# Shaping an antibody interface against a DsrE-like protein

The target is a DsrE-like protein from Zymobacter. Its site is a mostly helical surface where hydrophobic side chains lie among charged ones, with neighbouring loops adding further contacts. The binder is an antibody Fv.

Target sequence: MAATSLLITLNHAPHGSAWAREGLEVALVAASLDQSVTLLLAGDGVFVALRGQEAGPLGQKGTLRMLEGLEMYDIGPIQVDKASLKARGLSSDHLIEGCVMCDARALLSRHANILVF

Starting antibody: VH: DVQLQESGPSLVKPSQTLSLTCSVTGDSITNKGNSWIRKFPGNRLEYMGYVNWQGRAYYNPSLKSRISITRDTSKNQYYLDLNSVTTEDTATYYCANRSGAYWGQGTLVTVSA VL: DIVLTQSPATLSVTPGNSVSLSCRASQSIELFLHWYQQKSHESPRLLIKAASILASGIPSRFSGSGSGTDFTLSINSVETEDFGMYFCQQLASRSSTFGGGTKLEIK

Computed backbone of the complex, before any changes:
């Protein structure tokens, strides 16, 4: 059974590009238009949710602040691909509050509407 | 349609605990969060805190030592407890969903000896 | 805490004229700003989400703009039912805050 929410997948780190920020802005707009939104961090996107990040010149501060603000829009737990964390030597202890570990392949297979950033 | 309604005492004595209930109808709160906001005389709003979908609460730092926000998903209710009240806690108390799209009608609580 | 400063505190307007209300944040809140209207004896009513997105059921004479620290609520051709208090709220942090409000009153 496919989920009815929009799945927004972040595959890029907050440093070095604007992809992560663009995905978070789409999530905010979609949620503000009453669309159900699920946020998935996979690949290098897992770095978006690291604890203790300092703002960088390419919007690192803005992406962490956006993640915190999205919680207020009833975007549920941030889905973080377990395999992507393991491949990067990370565990859930490295992540901000509000994250849950998932199997990204299973989550993607359950959604009909997917945007990738 | 989702509705929220605050209930509790309208008069509380100083030093006591103010306890309010937010009853939700029209939807389950199992995977939802909720906020408490109060409006003082003079039309100033203060965000008191919220409880998230996991039942974890986050509080306004000015209230952190005296406030508790909880929920009971089996009763579909959220709760506010504010300890050690003073007359400065006299306000209209609201519960609202986290986006601010749905608000209760508010309940006036007067703190007076 | 993120402080929101609303100006002016009171705005007198003749119905049919247009107005703009200001909300300024003490630090960047990106787009995480809501606008509310509150009339006497009523609960707050959400007008604008995410700085510029009109909430469901709100007349198109209301609009919002801004990002970062400076935000504006505009009301084109004010109607008599628009008089009341207007508040901004930041949702950029778990410790959300409100502005002090602007009272819109008949001139």
């Amino acid at each position: 059974m496919a989920a009815t929410s929009l799945l927004i997948t972040l595959n890029h780190a907050p440093h070095g590009s604007a992809w992560a920020r663009e995905g978070l802005e789409v999530a905010l707009v979609a949620a503000s238009l009453d669309q159900s939104v699920t946020l998935l961090l996979a690949g290098d996107g897992v770095f978006v949710a690291l604890r203790g990040q300092e703002a960088g010149p390419l919007g690192q501060k803005g992406t962490l602040r956006m993640l915190e603000g999205l919680e207020m829009y009833d975007i549920g737990p941030i889905q973080v691909d377990k395999a992507s964390l393991k491949a990067r030597g990370l565990s859930s202890d490295h992540l901000i509050e509000g994250c849950v570990m998932c199997d990204a392949r299973a989550l993607l297979s359950r959604h009909a509407n997917i945007l990738v950033f | 349609d989702v509705q929220l309604q605050e209930s509790g005492p309208s008069l509380v004595k100083p030093s006591q605990t103010l306890s309010l209930t937010c009853s939700v109808t029209g939807d389950s709160i199992t995977n939802k969060g909720n906020s408490w906001i109060r409006k003082f005389p003079g039309n100033r709003l203060e965000y008191m805190g919220y409880v998230n979908w996991q039942g974890r609460a986050y509080y306004n730092p000015s209230l952190k030592s005296r406030i508790s926000i909880t929920r009971d998903t089996s009763k579909n209710q959220y709760y506010l407890d504010l300890n050690s009240v003073t007359t400065e806690d006299t306000a209209t108390y609201y519960c609202a969903n986290r986006s601010g799209a749905y608000w209760g009608q508010g309940t006036l609580v007067t703190v007076s000896a | 805490d993120i402080v929101l400063t609303q100006s002016p505190a009171t705005l007198s307007v003749t119905p049919g004229n247009s107005v703009s209300l200001s909300c300024r944040a003490s630090q960047s809140i990106e787009l995480f700003l809501h606008w509310y209207q509150q009339k006497s004896h009523e609960s707050p009513r959400l007008l604008i989400k995410a700085a510029s997105i009109l909430a469901s059921g709100i007349p198109s004479r209301f609009s919002g703009s801004g990002s970062g620290t400076d935000f504006t609520l505009s009301i084109n051709s004010v109607e008599t039912e628009d008089f009341g208090m207007y508040f901004c709220q930041q949702l950029a942090s778990r410790s959300s805050t409100f502005g002090g409000g602007t009272k819109l009153e008949i001139k």

All structures and outcomes here are predictions, and none has been checked by experiment. Numbering runs sequentially along each chain, not by an antibody scheme. Each design is compared with its parent, the best design so far.

## Design 1: heavy-chain R to A at position 56

What follows from trimming a long, charged side chain in CDR-H2?

Result: The mutation is predicted to be tolerated, and the parent stays. The salt bridge to target E97 disappears, while heavy-chain R98 gains one to target D74. Either the old bridge contributes little or the new one compensates.

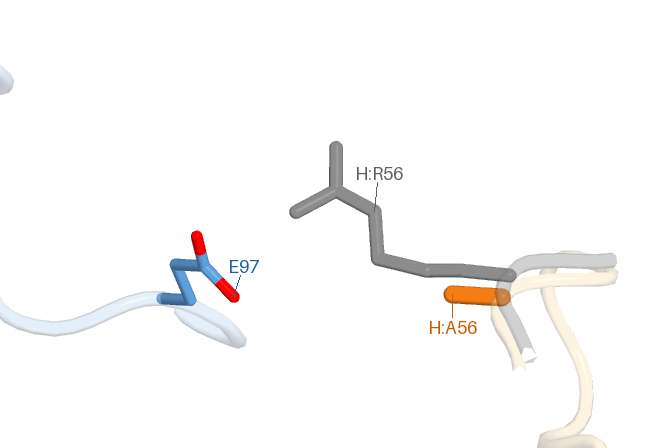
Heavy-chain R to A at position 56 beside target E97, with the old side chain gray, the new one orange and the target blue. Only one of the repeated predictions is pictured each time, with dashes for its possible hydrogen bonds; only those that persist from model to model count as bonds in the text.

## Design 2: heavy-chain N to Y at position 52; light-chain L to I at position 91

How does a ring in CDR-H2 combine with different branching in CDR-L3?

Result: The design ranks worse and is set aside. Heavy-chain position 52 only grazes target E71 either way. Light-chain position 91 shifts its packing from target M72 to Y73, and light-chain H34 loses its hydrogen bond to that tyrosine. Isoleucine may disturb this corner, though neither mutation is tested alone.

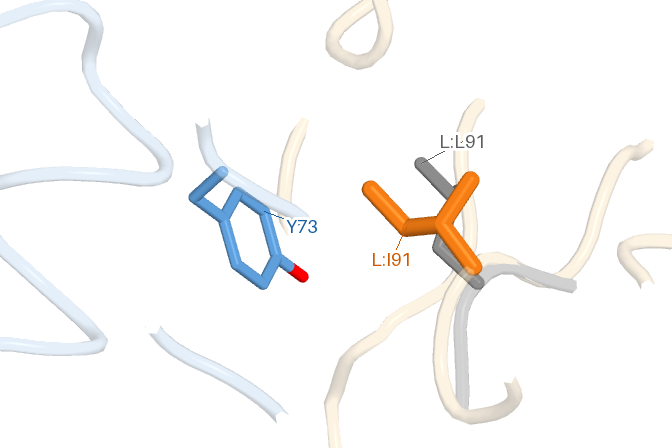
Light-chain L to I at position 91 near target Y73, with the parent laid onto the new pose.

## Design 3: heavy-chain R to H at position 56

How does histidine compare with arginine in CDR-H2?

Result: Predicted affinity is about the same, so the parent is retained. A hydrogen bond to target E97 replaces the salt bridge. Together with the alanine result, this suggests that the position does not need a positive charge.

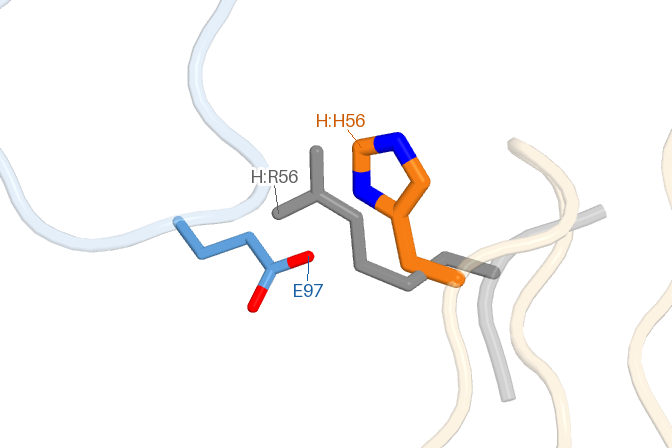
Heavy-chain R to H at position 56 beside target E97.

## Design 4: heavy-chain Y to F at position 50; light-chain A to P at position 92 and S to D at position 96

What happens when CDR-H2 sheds a hydroxyl and CDR-L3 takes on proline and an acid?

Result: The design comes out far behind in the prediction and is dropped. In the parent, heavy-chain Y50 rests on target M72, light-chain A92 meets target R65, and light-chain S96 brushes target M72. The variant cannot be placed reliably, so its contacts offer no explanation. Proline's backbone constraint or a poorly solvated charge might contribute.

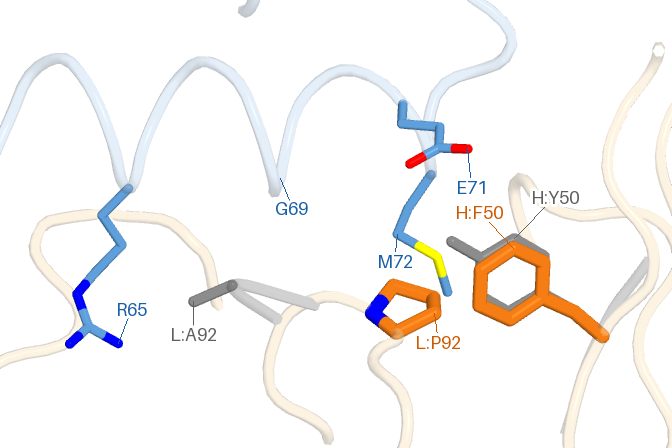
Light-chain A to P at position 92 and heavy-chain Y to F at position 50, laid onto the parent's pose near target R65, G69, E71 and M72.

## Design 5: light-chain F to E at position 32

What does an acid do in place of this CDR-L1 ring?

Result: Predicted affinity is much lower, and the parent stays. Light-chain F32 nestles among target L28, M66, G69, L70 and Y73, whereas the variant has no dependable pose. This hydrophobic patch probably cannot repay the cost of stripping water from a carboxylate.

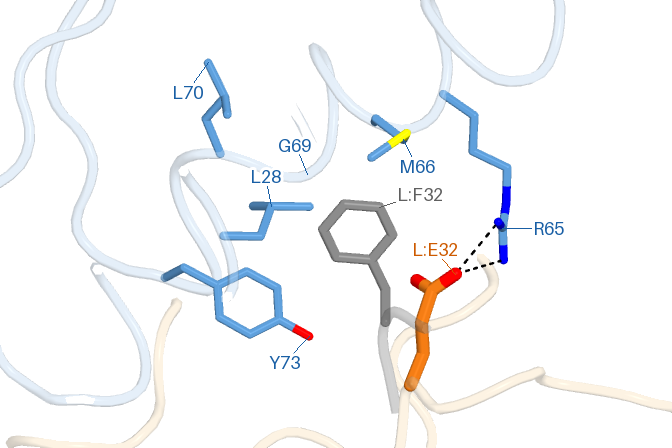
Light-chain F to E at position 32 with target L28, R65, M66, G69, L70 and Y73.

## Design 6: light-chain R to Y at position 94

How does exchanging charge for a ring affect CDR-L3?

Result: The mutation is predicted to be damaging and is not kept. Arginine forms a salt bridge with target E71, while tyrosine lies against target E68 instead. A positive charge seems to suit these acidic neighbours better.

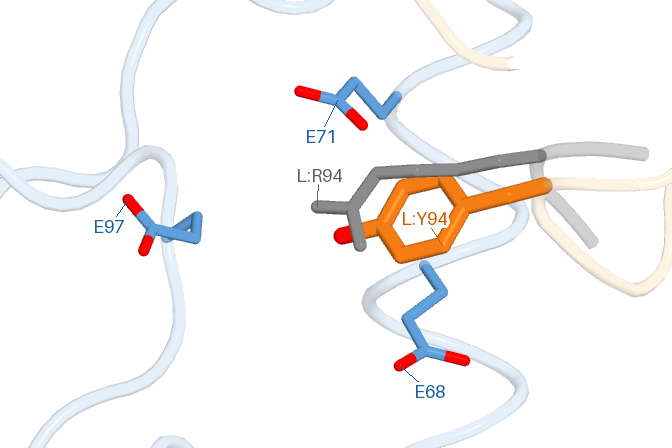
Light-chain R to Y at position 94 with target E68, E71 and E97.

## Design 7: heavy-chain K to R at position 32; light-chain A to L at position 92

What comes of a different base in CDR-H1 and a larger side chain in CDR-L3?

Result: Predicted affinity is much higher, and this design becomes the parent. Light-chain L92 keeps alanine's contact with target R65 and also reaches M66. Heavy-chain position 32 has no lasting contact before or after. Elsewhere, heavy-chain R98 gains a salt bridge to target D74 and light-chain R94 meets target E68, although light-chain E30 now sits near the like-charged target E25. Extra hydrophobic packing is a plausible cause, but the two mutations are not separated.

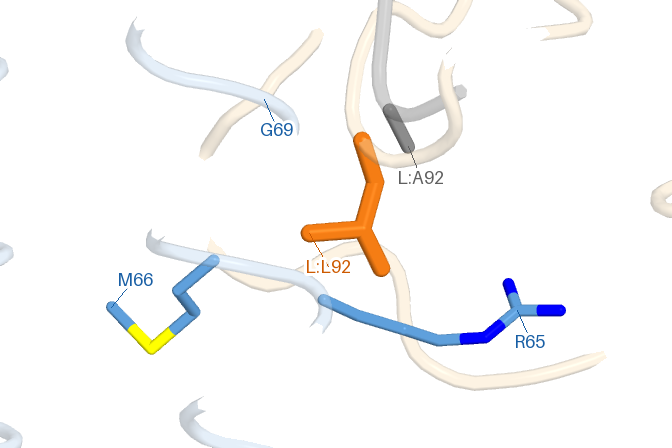
Light-chain A to L at position 92 with target R65, M66 and G69.

## Design 8: heavy-chain W to M at position 53; light-chain F to S at position 32

How does the antibody respond to replacing rings in CDR-H2 and CDR-L1?

Result: It ranks far worse, and neither mutation is kept. Heavy-chain W53 hydrogen-bonds to target E71 and leans on P77, while methionine contacts target G76. Light-chain S32 only skims target L28 and Y73. Other contacts go too, including the hydrogen bond from light-chain H34 to target Y73. Uncovering the hydrophobic patch probably contributes.

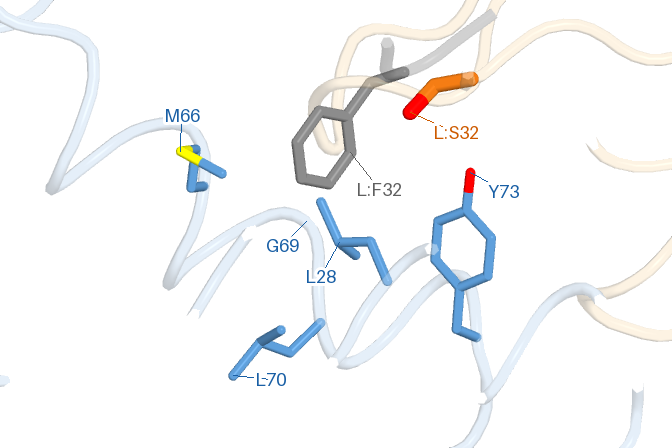
Light-chain F to S at position 32 with target L28, M66, G69, L70 and Y73.

## Design 9: heavy-chain N to L at position 31

What is the effect of making this CDR-H1 residue nonpolar?

Result: The mutation is predicted to be advantageous and is carried forward. Neither side chain holds a steady target contact, but neighbouring heavy-chain R32 gains a salt bridge to target D74. The benefit may be indirect, through how the loop sits.

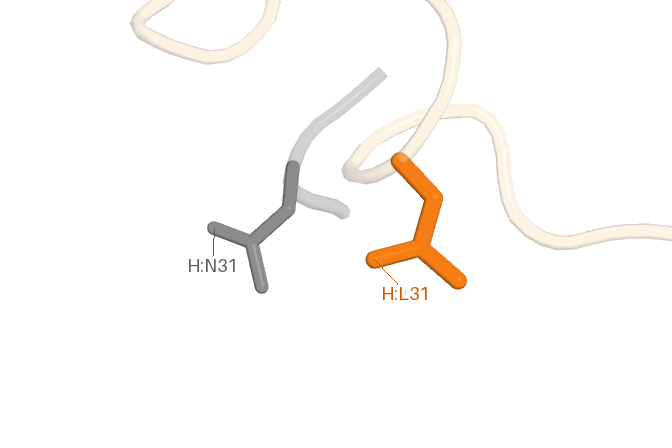
Heavy-chain N to L at position 31, with no target residue close enough to draw.

## Design 10: heavy-chain Y to D at position 58; light-chain F to L at position 32 and L to Y at position 92

What if rings leave CDR-H2 and CDR-L1 while one enters CDR-L3?

Result: The design falls far behind in the prediction, leaving the parent in place. The mutations alter residues that hydrogen-bond to target E97, cover the hydrophobic patch, and contact target R65 and M66, respectively. No trustworthy pose emerges, so the loss cannot be traced to any one of them.

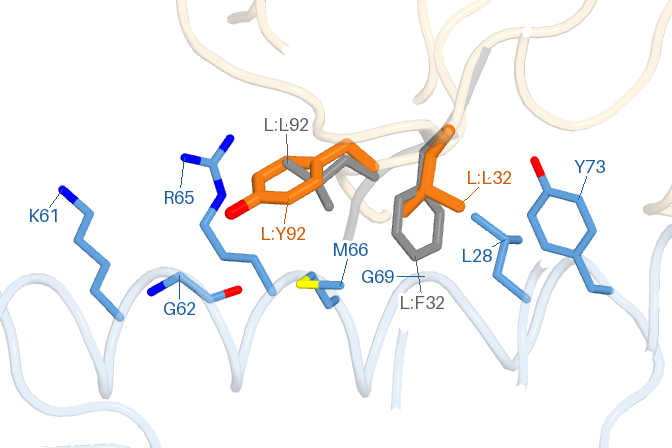
Light-chain F to L at position 32 and L to Y at position 92, laid onto the parent's pose near target L28, R65, M66 and Y73.

## Design 11: light-chain F to S at position 32, K to P at position 49 and S to V at position 93

How do mutations in CDR-L1, the framework and CDR-L3 add up?

Result: Predicted affinity is far lower, and the design is discarded. Light-chain S32 hydrogen-bonds to target Y73 but lacks the ring's broad packing. Proline touches target L33, giving up lysine's salt bridge to target D34 and hydrogen bond to the backbone of target S32. Light-chain position 93 remains marginal. The pose shifts, and new heavy-chain backbone hydrogen bonds to target D74 apparently do not offset the losses.

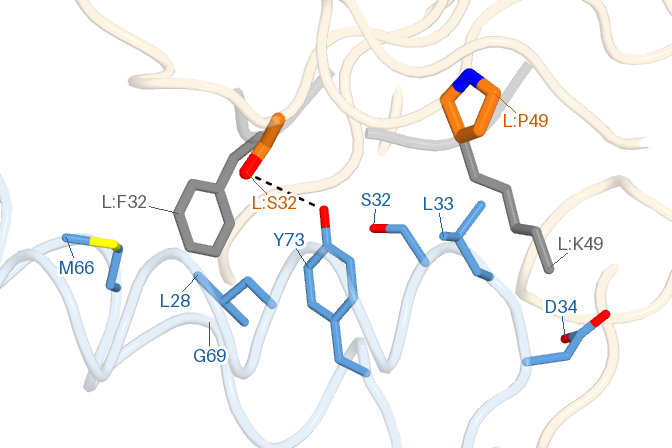
Light-chain F to S at position 32 and K to P at position 49 near target L28, S32, L33, D34 and Y73.

## Design 12: light-chain A to L at position 50

What does added bulk do in CDR-L2?

Result: The mutation is predicted to be very damaging and is left out. Alanine contacts target L28, and leucine also reaches target S32 and Y73. However, light-chain Q27 loses its hydrogen bond to target R65, and light-chain E30 leaves target M66. The larger side chain may wedge CDR-L1 away.

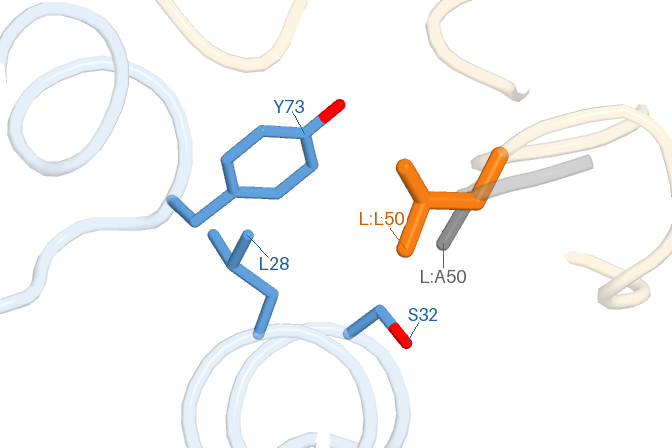
Light-chain A to L at position 50 with target L28, S32 and Y73.

## Design 13: heavy-chain N to T at position 52 and Q to Y at position 54; light-chain E to D at position 30

How does a remodelled CDR-H2 fare alongside a shorter acid in CDR-L1?

Result: The design comes out ahead in the prediction and becomes the parent. Heavy-chain T52 gives up asparagine's hydrogen bond to target E71. Heavy-chain Y54 supplies one instead and lies against target G76 and P77, whereas glutamine only brushed target G98. Light-chain D30 gains a salt bridge to target R21, still near the like-charged E25. Target D74 trades its bridge with heavy-chain R32 for a hydrogen bond to the backbone of heavy-chain G33. No single mutation can take the credit.

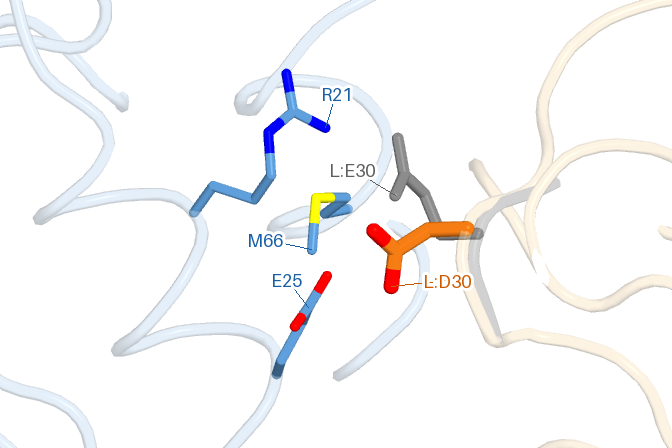
Light-chain E to D at position 30 with target R21, E25 and M66.

## Design 14: heavy-chain L to W at position 31, Y to E at position 50 and Y to W at position 58

What do two tryptophans and an acid bring to CDR-H1 and CDR-H2?

Result: The combination ranks worse and is not adopted. Heavy-chain W31 gains contact with target P77, and heavy-chain position 58 stays disengaged. Heavy-chain E50 hardly reaches target M72, where tyrosine lay against both E71 and M72. Lost packing and an acid near an acidic surface are possible causes.

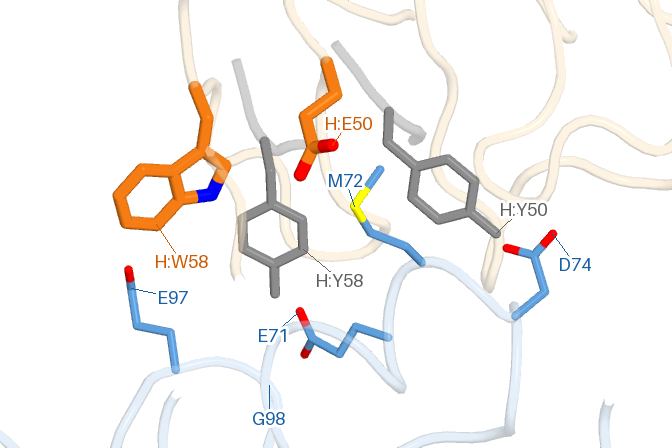
Heavy-chain Y to E at position 50 and Y to W at position 58 with target E71, M72, D74, E97 and G98.

## Design 15: light-chain F to I at position 32

How does a branched hydrophobic residue compare with the CDR-L1 ring?

Result: Predicted affinity is much lower, so phenylalanine stays. Isoleucine retains target L28 and Y73 but loses M66, G69 and L70, and light-chain D30 loses packing too. Hydrophobicity alone appears insufficient without the ring's size and shape.

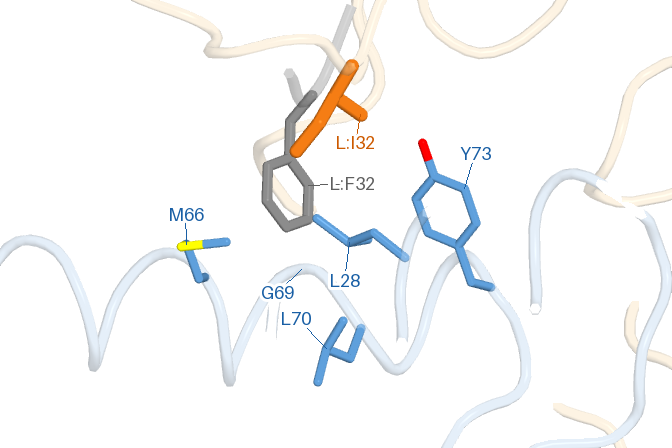
Light-chain F to I at position 32 with target L28, M66, G69, L70 and Y73.

## Design 16: heavy-chain G to F at position 33; light-chain S to G at position 96

What happens when glycine leaves CDR-H1 and appears in CDR-L3?

Result: The pair comes out behind in the prediction and is dropped. Heavy-chain F33 keeps its backbone hydrogen bond to target D74 and adds contact with M72, while light-chain G96 loses serine's faint touch on that methionine. Heavy-chain Y50 and Y54 lose packing against target E71 and G76, respectively. Crowding by the ring or a looser CDR-L3 could be responsible.

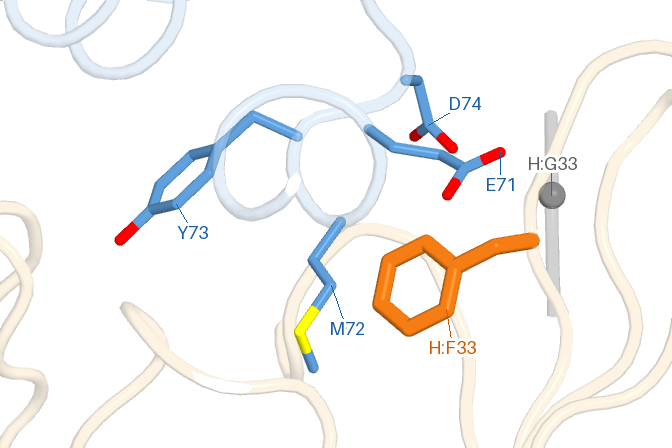
Heavy-chain G to F at position 33 with target E71, M72, Y73 and D74.

## Design 17: heavy-chain L to I at position 31; light-chain F to S at position 32 and I to L at position 53

How do isomer swaps in CDR-H1 and CDR-L2 combine with serine in CDR-L1?

Result: The design ranks far worse, and the parent stands. Heavy-chain position 31 still has no steady contact, and light-chain L53 keeps target L33 but loses V29. Light-chain S32 scarcely meets the patch that phenylalanine covered, the likeliest cause given the single mutations there.

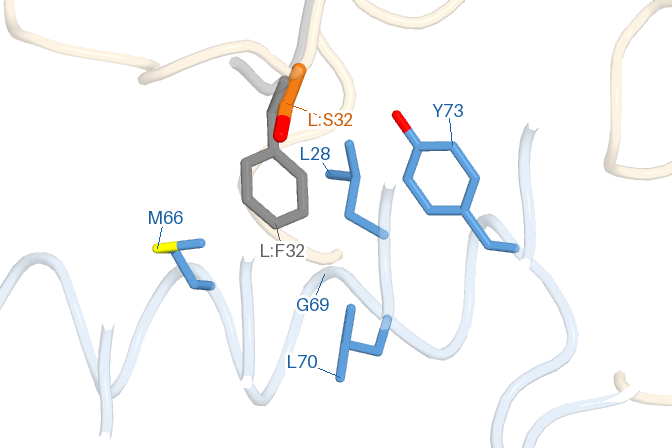
Light-chain F to S at position 32 with target L28, M66, G69, L70 and Y73.

## What this target wants from a binder

Design 13 is the best overall and ranks far better than the start in the prediction. It carries the new residues L31, R32, T52 and Y54 in the heavy chain, and D30 and L92 in the light chain.

Final antibody: VH: DVQLQESGPSLVKPSQTLSLTCSVTGDSITLRGNSWIRKFPGNRLEYMGYVTWYGRAYYNPSLKSRISITRDTSKNQYYLDLNSVTTEDTATYYCANRSGAYWGQGTLVTVSA VL: DIVLTQSPATLSVTPGNSVSLSCRASQSIDLFLHWYQQKSHESPRLLIKAASILASGIPSRFSGSGSGTDFTLSINSVETEDFGMYFCQQLLSRSSTFGGGTKLEIK

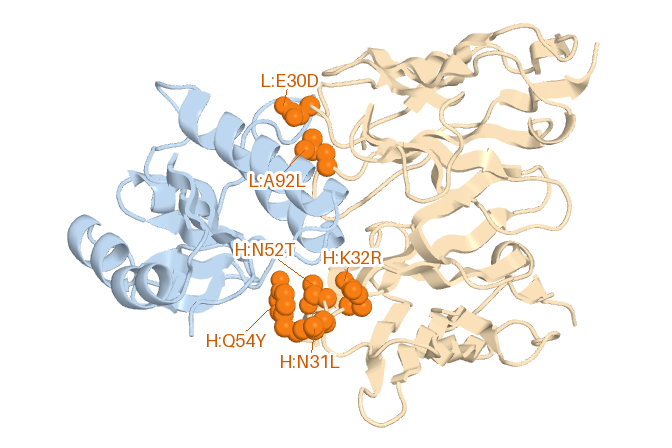
The final complex, with the target pale blue, the binder pale orange and side chains that differ from the start as orange spheres.

Above all, the predictions favor phenylalanine at light-chain position 32, against target L28, M66, G69, L70 and Y73. Every design that replaces it ranks far worse. They also favor a small residue at light-chain position 50 and arginine at light-chain position 94, opposite target E71. Leucine at heavy-chain position 31 seems to help indirectly.

Combined mutations give less certain support to light-chain L92 against target R65 and M66, light-chain D30 near target R21, and aromatic residues at heavy-chain positions 50, 53 and 54 along target E71, M72, G76 and P77. Heavy-chain position 56 tolerates both replacements tried.

The predictions argue against charged or smaller residues over the hydrophobic patch, and against bulk that adds local contacts at the cost of others across the interface.